Side-chain changes in a minibinder against the ATP-dependent Clp protease proteolytic subunit

Target, the ATP-dependent Clp protease proteolytic subunit: MPKKPNYFQMKRKSQSKGEIYIYGDIVSDKWLETDVTATDFKNQLDELGDVNEIDVHINSSGGSVFEGHAIYNMLKMHSAKVNIYIDALAASIASVIAMSGDTIFMHKNSFLMIHNSWVMTIGNAEELRKTADLLDKTDGVSNTAYLDKATNLSQEELKQLLDAETWLTADEALSMGFVDEVLGANEMAASISEEQLKRFNHVPEIVEKDVDKITKIDDIDTSDSVETPKKAMSQEEKEAREKIKRECENLKITMNF

Starting binder, 63 residues: MSIEAKKNAEKQRKSTKKSYLELMDFLDNDPEVSAAELQAKLETVIRLYLQYPKDNKEIHIVQ

Structure prediction before any mutation:
Amino acid sequence: MPKKPNYFQMKRKSQSKGEIYIYGDIVSDKWLETDVTATDFKNQLDELGDVNEIDVHINSSGGSVFEGHAIYNMLKMHSAKVNIYIDALAASIASVIAMSGDTIFMHKNSFLMIHNSWVMTIGNAEELRKTADLLDKTDGVSNTAYLDKATNLSQEELKQLLDAETWLTADEALSMGFVDEVLGANEMAASISEEQLKRFNHVPEIVEKDVDKITKIDDIDTSDSVETPKKAMSQEEKEAREKIKRECENLKITMNF
Amino acid sequence: MSIEAKKNAEKQRKSTKKSYLELMDFLDNDPEVSAAELQAKLETVIRLYLQYPKDNKEIHIVQ
């Protein structure tokens, strides 16, 4: 059996209940085995057959808006009861997919992150204005999904959260109406990896503390050097490399390998 | 889009993918390459992506 976590896997739990995992980037063209396309999702959803309930487990940093909207709609239109489980991270378009659930569960040590869509493009003024209008329209669709779930949140309150790139704890998400129930910690099969966070500029300290410490050991020895940057690479050089890494991760998802 | 234009777009995408992977190899595995040199390589990959023909280019909105 493979040792890596099951990032995208379908299985039938019982004759009446299905289980799907969204454990990876939402893309239109797969690069990694864990990547999720709308077409693959539809095929796996259909393979469940006639089930009464579907448990959908999410651990994802997001990705393609159109692929994510298609997945959201498939779940919304499905005849089965959809139970969403936010296992570690539902960020960006994955947070929109999470809003498709009839019941939305969130583990105590998981995060929901919401922000506006973006695009990398060039063009003349007319082309850039058309692209900006398209961003506004796609944000409007995503916002409807959030507001349909969080019914006591105003459009202006949602706009402020999206503009701020807001990371919500389970208790905050429950309080705002984004999720229905907070589950205990450590029922999760996965944790947030450092790679999942590399695309984001404003990761709160509380989220960074939940990153799997085993994956952080590469550049840390057992002493004070963790607290004191090494002089061989300046702090400025280290920060520049981290920014470039972040840009590369965002470029990857935009290029849709 | 014509069949020939689709083939050319795929060739351009594969070339850009190769340049991206080379950049990631330097970034991950070569501590002697400066951040300035890595930035120049990144800007080259971005230019290759942005220079796809407009009628072949897909707008990918990300969230």
């Amino acid at each position: 059996m493979p040792k890596k976590p099951n990032y995208f896997q379908m299985k039938r739990k019982s004759q009446s209940k299905g289980e799907i995992y969204i454990y990876g980037d939402i893309v239109s063209d797969k690069w990694l085995e864990t990547d999720v396309t709308a077409t693959d999702f539809k095929n796996q959803l259909d393979e469940l057959g006639d089930v009464n309930e579907i448990d959908v487990h999410i651990n994802s940093s997001g990705g393609s808006v159109f692929e994510g909207h298609a997945i959201y709609n498939m779940l919304k239109m499905h005849s089965a009861k959809v139970n969403i489980y936010i296992d570690a991270l539902a960020a960006s378009i994955a947070s929109v997919i999470a809003m498709s659930g009839d019941t939305i569960f969130m583990h105590k040590n998981s995060f929901l992150m919401i922000h506006n869509s973006w695009v990398m493009t060039i063009g003349n003024a007319e082309e850039l204005r058309k692209t900006a209008d398209l961003l506004d329209k796609t944000d409007g669709v995503s916002n409807t999904a959030y507001l349909d779930k969080a019914t006591n949140l105003s459009q202006e309150e949602l706009k402020q959260l999206l503009d701020a790139e807001t990371w919500l704890t389970a208790d905050e998400a429950l309080s705002m109406g984004f999720v229905d129930e907070v589950l205990g910690a450590n029922e999760m099969a996965a944790s947030i990896s450092e790679e999942q966070l590399k695309r984001f500029n404003h990761v709160p300290e509380i989220v960074e503390k939940d990153v799997d410490k085993i994956t952080k050991i590469d550049d840390i020895d057992t002493s004070d050097s963790v607290e004191t940057p090494k002089k061989a690479m300046s702090q400025e050089e280290k920060e520049a490399r981290e920014k470039i890494k972040r840009e590369c991760e965002n470029l990857k998802i935009t290029m849709n390998f | 889009m014509s069949i020939e234009a689709k083939k050319n777009a795929e060739k351009q995408r594969k070339s850009t993918k190769k340049s991206y992977l080379e950049l990631m190899d330097f970034l991950d595995n070569d501590p002697e390459v400066s951040a300035a040199e890595l930035q120049a390589k990144l800007e080259t990959v971005i230019r290759l992506y942005l220079q796809y023909p407009k009628d072949n280019k897909e707008i990918h909105i990300v969230q």

The site comprised a target helix and chain end running from E237 to F257, a target loop bearing D29 and W31, and a neighbouring region around target V65, I93, W118 and M120. The binder met it with two helices and a C-terminal tail. Below, residues belong to the binder unless marked as the target's. All structures and binding outcomes came from computational prediction, not measurement.

Versus the starting design, which was the first baseline, K17R with L38F was predicted to bind about equally well. In helix 1, R17 stayed against target W31 and exchanged contact with target F257 for a salt bridge to target D29. In helix 2, F38 met target R241 and I244, as leucine had. Neither change was kept.

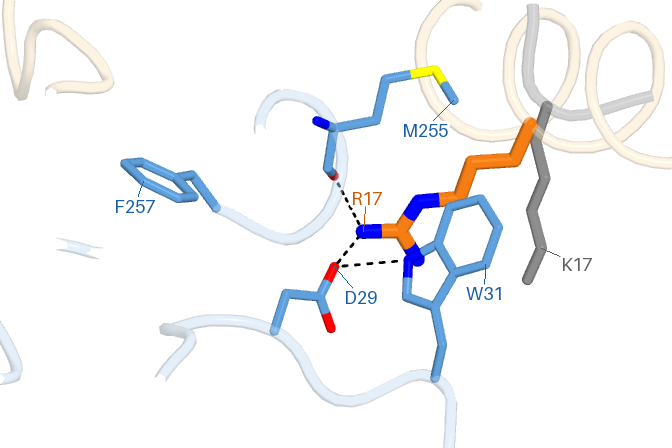
K17R near target D29, W31 and F257, with the old side chain gray, the new one orange and target residues blue. Dashes in these pictures mark polar contacts in a single prediction; some don't hold up in repeat predictions, and the text doesn't count them.

K57N seemed to leave predicted affinity intact. Neither lysine nor asparagine at this loop position made lasting contact with the target, and the baseline stood.

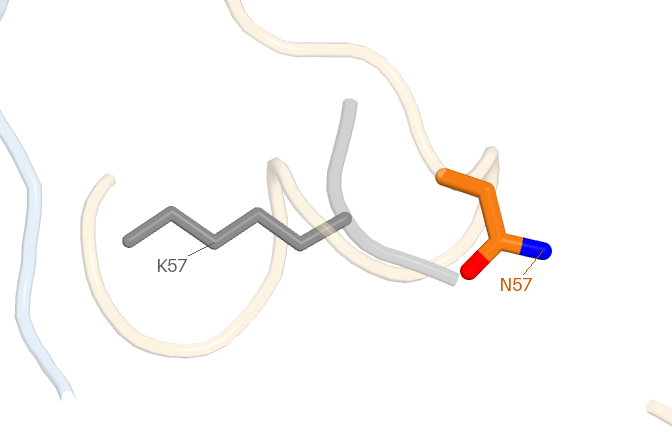
K57N, with the old binder laid onto the new pose and no target residue close enough to draw.

When we introduced K17R with Y49F, we saw tighter predicted binding. R17 again paired with target D29. In helix 2, F49 retained tyrosine's contacts with target M120, T254 and M255 and added target L251. Losing the hydroxyl may have suited this largely nonpolar patch, although neither change was tested alone. This mutant became the baseline.

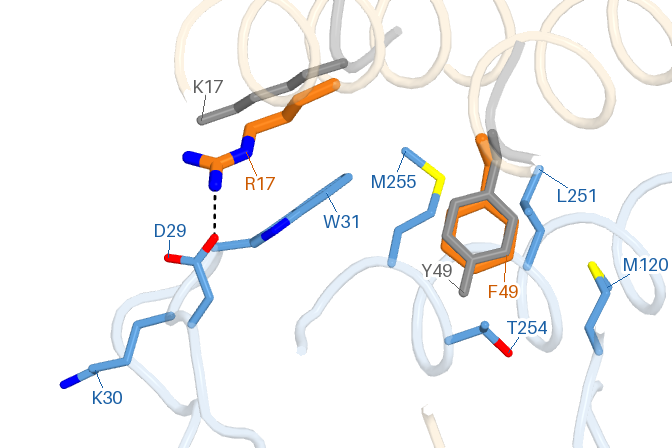
Y49F and K17R with target D29, W31, M120, L251, T254 and M255.

Against the new baseline, V45A with H60I was predicted to bind far worse. Alanine in helix 2 scarcely reached target L251, on which valine had rested. In the tail, I60 stayed beside target F257 but could not form histidine's hydrogen bond to the backbone of target T254. Either loss could have mattered, and both changes were dropped.

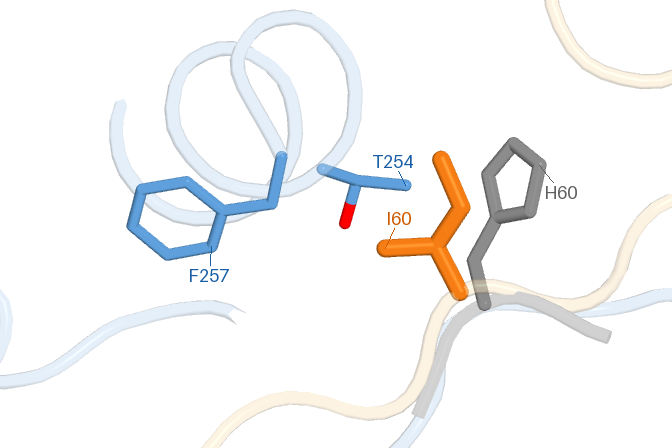
H60I beside target T254 and F257.

L21A with E32P seemed to diminish predicted affinity sharply and was discarded. L21 in helix 1 had only grazed target W31, as E32 in the interhelical loop had target K231, and neither replacement held a contact. L27 and D30 lost backbone hydrogen bonds to target R241, though P31 gained one, and D28 lost its salt bridge to target K245. Proline may have reshaped the loop, but its effect was not isolated.

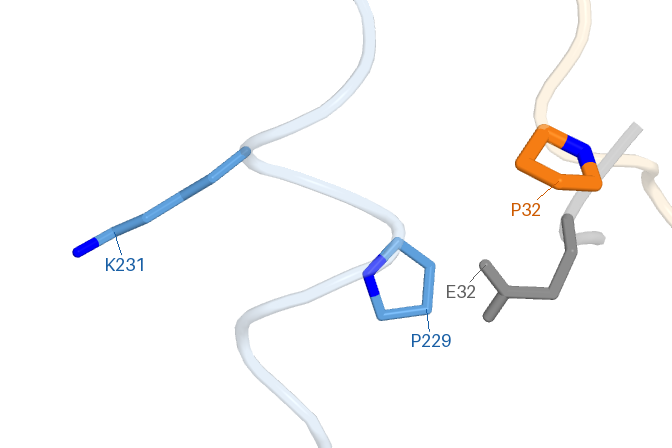
E32P near target P229 and K231.

Introducing V62T gave looser modelled binding, so valine stayed. Threonine preserved the tail's contacts with target G63, W118 and I253 but not target F257, and H60 lost its hydrogen bond to target T254. The two side chains are similar in shape, so the likely cost was a hydroxyl in nonpolar surroundings.

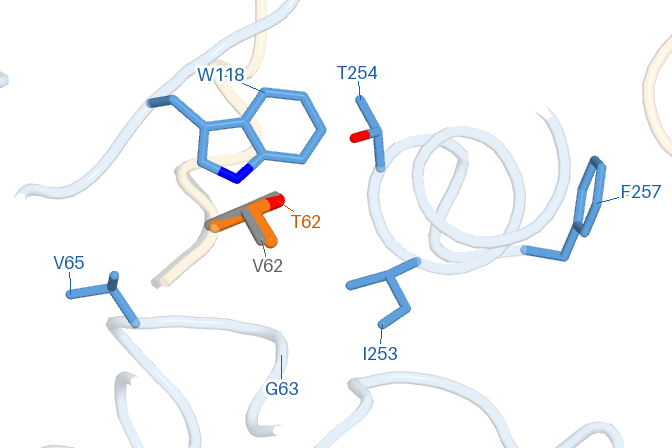
V62T among target G63, W118, I253 and F257.

Relative to the baseline, L42Q with I46F, both in helix 2, was predicted to bind worse. Q42 hydrogen-bonded to target E247, where leucine had packed, and F46 reached target M255 as well as L251. However, Y20, V45 and L50 lost contact with target M255, L251 and T121, respectively. The gains may have come at the expense of neighbouring packing, and the pair was set aside.

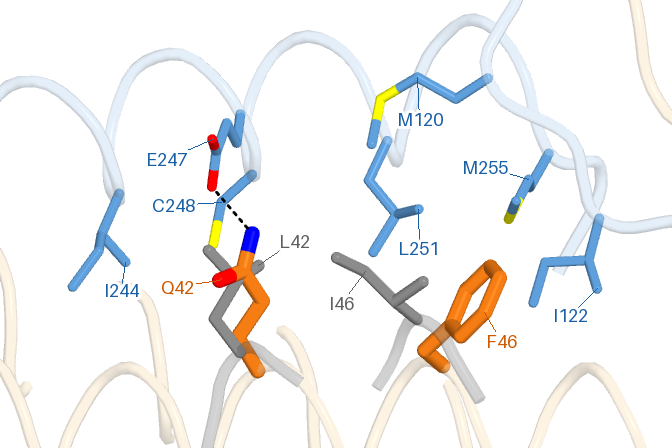
L42Q and I46F with target E247, C248, L251 and M255.

L21G with V62T appeared to lower predicted affinity and was not retained. Glycine gave up leucine's marginal contact with target W31 and may have loosened helix 1. T62 this time kept all of valine's partners, including target F257, which was compatible with a penalty from polarity itself.

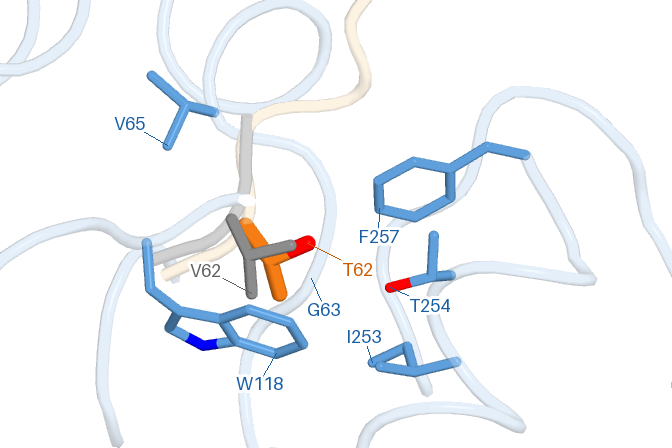
V62T beside target V65, W118, I253 and F257.

When we introduced Y20Q with L27P, predicted binding was far looser, and the binder could not be placed reliably. Y20 had lain among target W31, C248, K252 and M255, while L27 had touched target K245 and hydrogen-bonded through its backbone to target R241. Removing the ring or putting proline into helix 1 could each have been responsible. The baseline was unchanged.

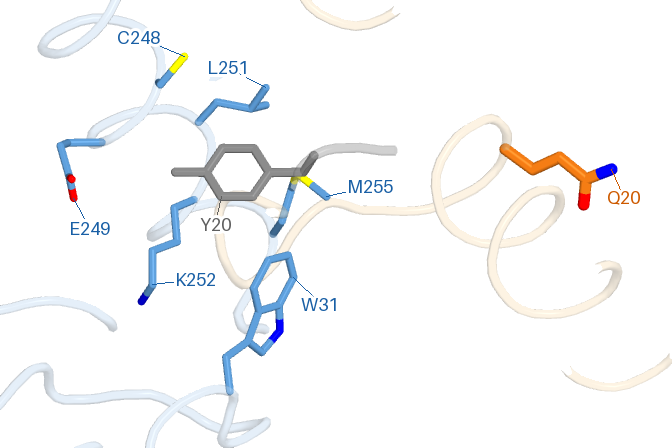
Y20Q laid onto the earlier design's pose, with target W31, C248, K252 and M255.

Versus the baseline, R17Q with L42I was computed to bind worse and was dropped. Q17 still touched target W31 but lacked the charge to pair with target D29. I42 kept leucine's contacts with target E247 and C248. Farther away, L27 and D28 lost their respective bonds to target R241 and K245, so the cause could not be localised.

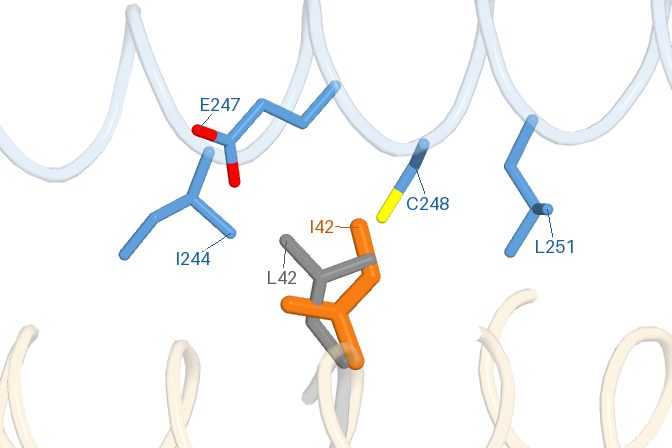
L42I near target I244, E247, C248 and L251.

L38P seemed to reduce predicted affinity greatly, leaving no dependable bound arrangement. Leucine had rested against target R241 and I244. Proline lacks the backbone amide hydrogen that a helix uses, and it probably distorted helix 2. It was rejected.

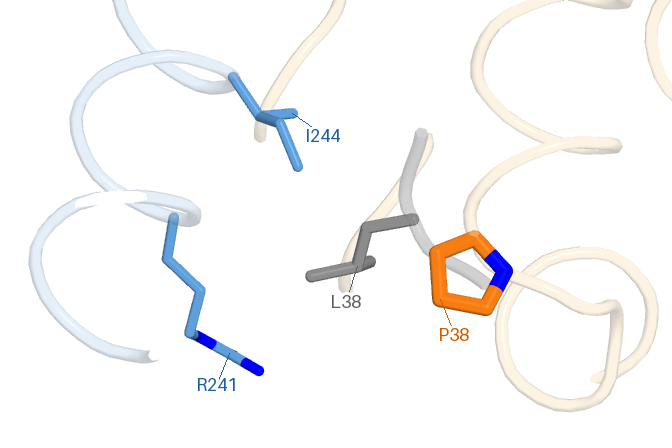
L38P laid onto the earlier design's pose, with target R241 and I244.

With N56K and I61V introduced, we saw looser predicted binding and kept neither. Position 56 had no stable target partner in either form. In the tail, V61 preserved the backbone hydrogen bond to target V65 and the packing against target V65, F66, L134 and L135. K54 replaced R17 in pairing with target D29, and T16 and V45 lost some packing. These shifts did not clearly explain the result.

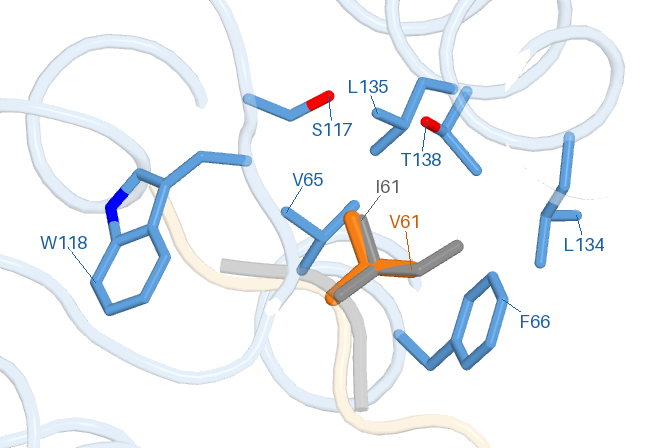
I61V among target V65, F66, L134 and L135.

Compared with the baseline, D28F was predicted to bind far worse, and its position on the target was uncertain. Aspartate at the end of helix 1 had formed a salt bridge with target K245. A bulky, uncharged ring presumably suited this basic patch poorly, and D28 was retained.

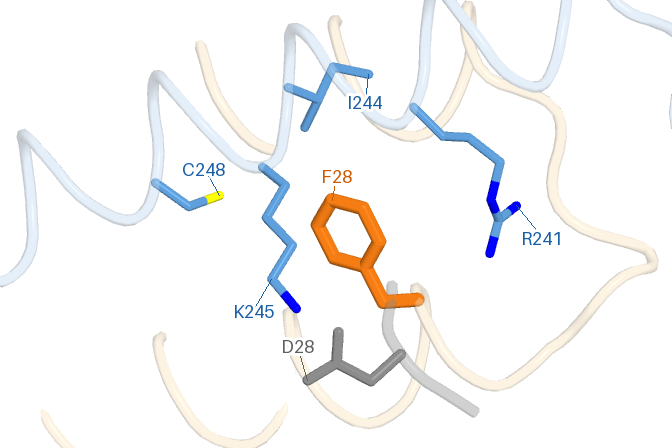
D28F laid onto the earlier design's pose, with target R241, I244 and K245.

V45K appeared to weaken modelled affinity severely and was discarded. Valine had sat against target L251, whereas lysine found no consistent partner, and F49 lost contact with target M120. A long, charged side chain was probably hard to accommodate on this hydrophobic face.

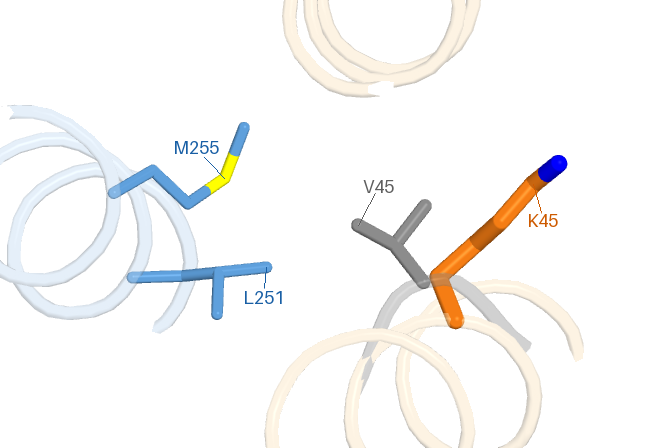
V45K near target L251 and M255.

On introducing L38V, we saw tighter predicted binding. Valine only brushed target I244, whereas leucine had packed against both it and target R241. Elsewhere, R13 gained a salt bridge to target D29 and a hydrogen bond to the backbone of target M255, although Y20, V45 and F49 gave up contacts. Since phenylalanine had brought no evident gain here, the smaller residue may have let the binder settle differently without the disruption of proline. This mutant became the baseline.

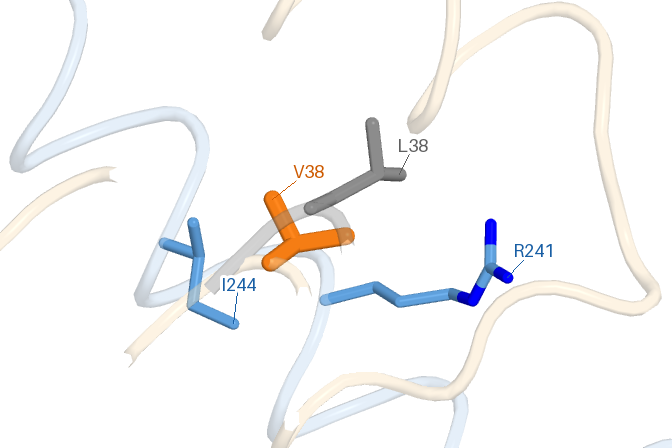
L38V beside target R241 and I244.

Against that baseline, R13H with L50S was predicted to bind far worse. H13 in helix 1 touched target F257 but lost arginine's bonds to target D29 and M255. In helix 2, leucine had covered target M120, T121 and I122, while serine hardly reached the last of these. Charge pairing and hydrophobic cover were lost together, so their effects could not be separated. Both changes were dropped.

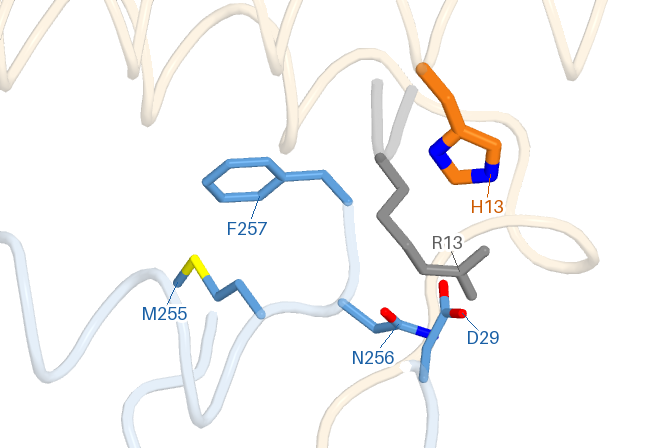
R13H with target D29, M255 and F257.

R13K with P53Q seemed to enhance predicted affinity. K13 kept the salt bridge to target D29 and traded the hydrogen bond to target M255 for contact with target F257. Q53 hydrogen-bonded to the backbone of target M120, where proline had made no stable contact. Removing proline may also have steadied helix 2, but neither change could be credited alone. Both were kept.

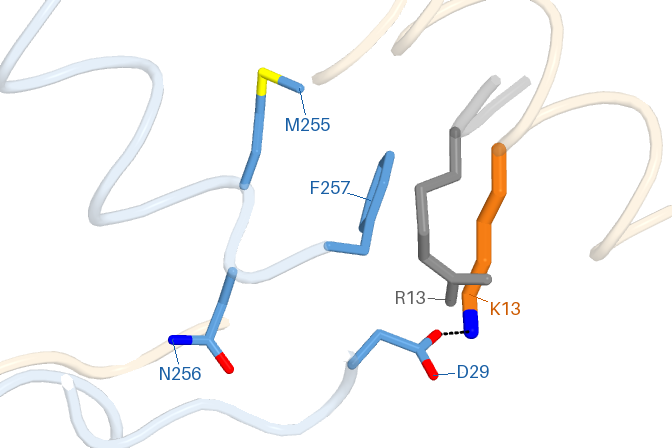
R13K with target D29, M255 and F257.

That mutant was the best design overall. It carried R13K, K17R, L38V, Y49F and P53Q and was predicted to bind far better than the start, with a confidently modelled interface.

Final binder: MSIEAKKNAEKQKKSTRKSYLELMDFLDNDPEVSAAEVQAKLETVIRLFLQYQKDNKEIHIVQ

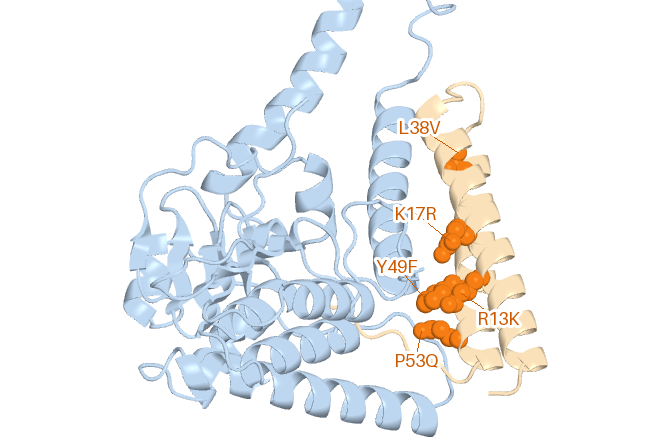
The final complex, with the target pale blue, the binder pale orange and side chains that differ from the start as orange spheres.

Overall, the predictions favored a hydrophobic face on helix 2, with V45 and I46 against target L251, and F49 and L50 around target M120. Beside it, helix 1 supplied the aromatic Y20 near target C248. The tail formed backbone hydrogen bonds from I61, V62 and Q63 to target V65, W118, G63 and I93, and the favored designs kept isoleucine at 61 and nonpolar valine at 62. At the edges, they had a positive residue at 13 near target D29, arginine at 17 against target W31, an acid at 28 for target K245, and hydrogen-bonding side chains at 53 and 60. Compact valine suited position 38, close to where the interhelical loop offered its backbone to target R241.

Single changes argued against proline at 38, lysine at 45, phenylalanine at 28 and threonine at 62. Less certainly, because the changes came in pairs, the predictions also disfavored proline at 27 or 32 and smaller or more polar side chains at 20, 45 and 50.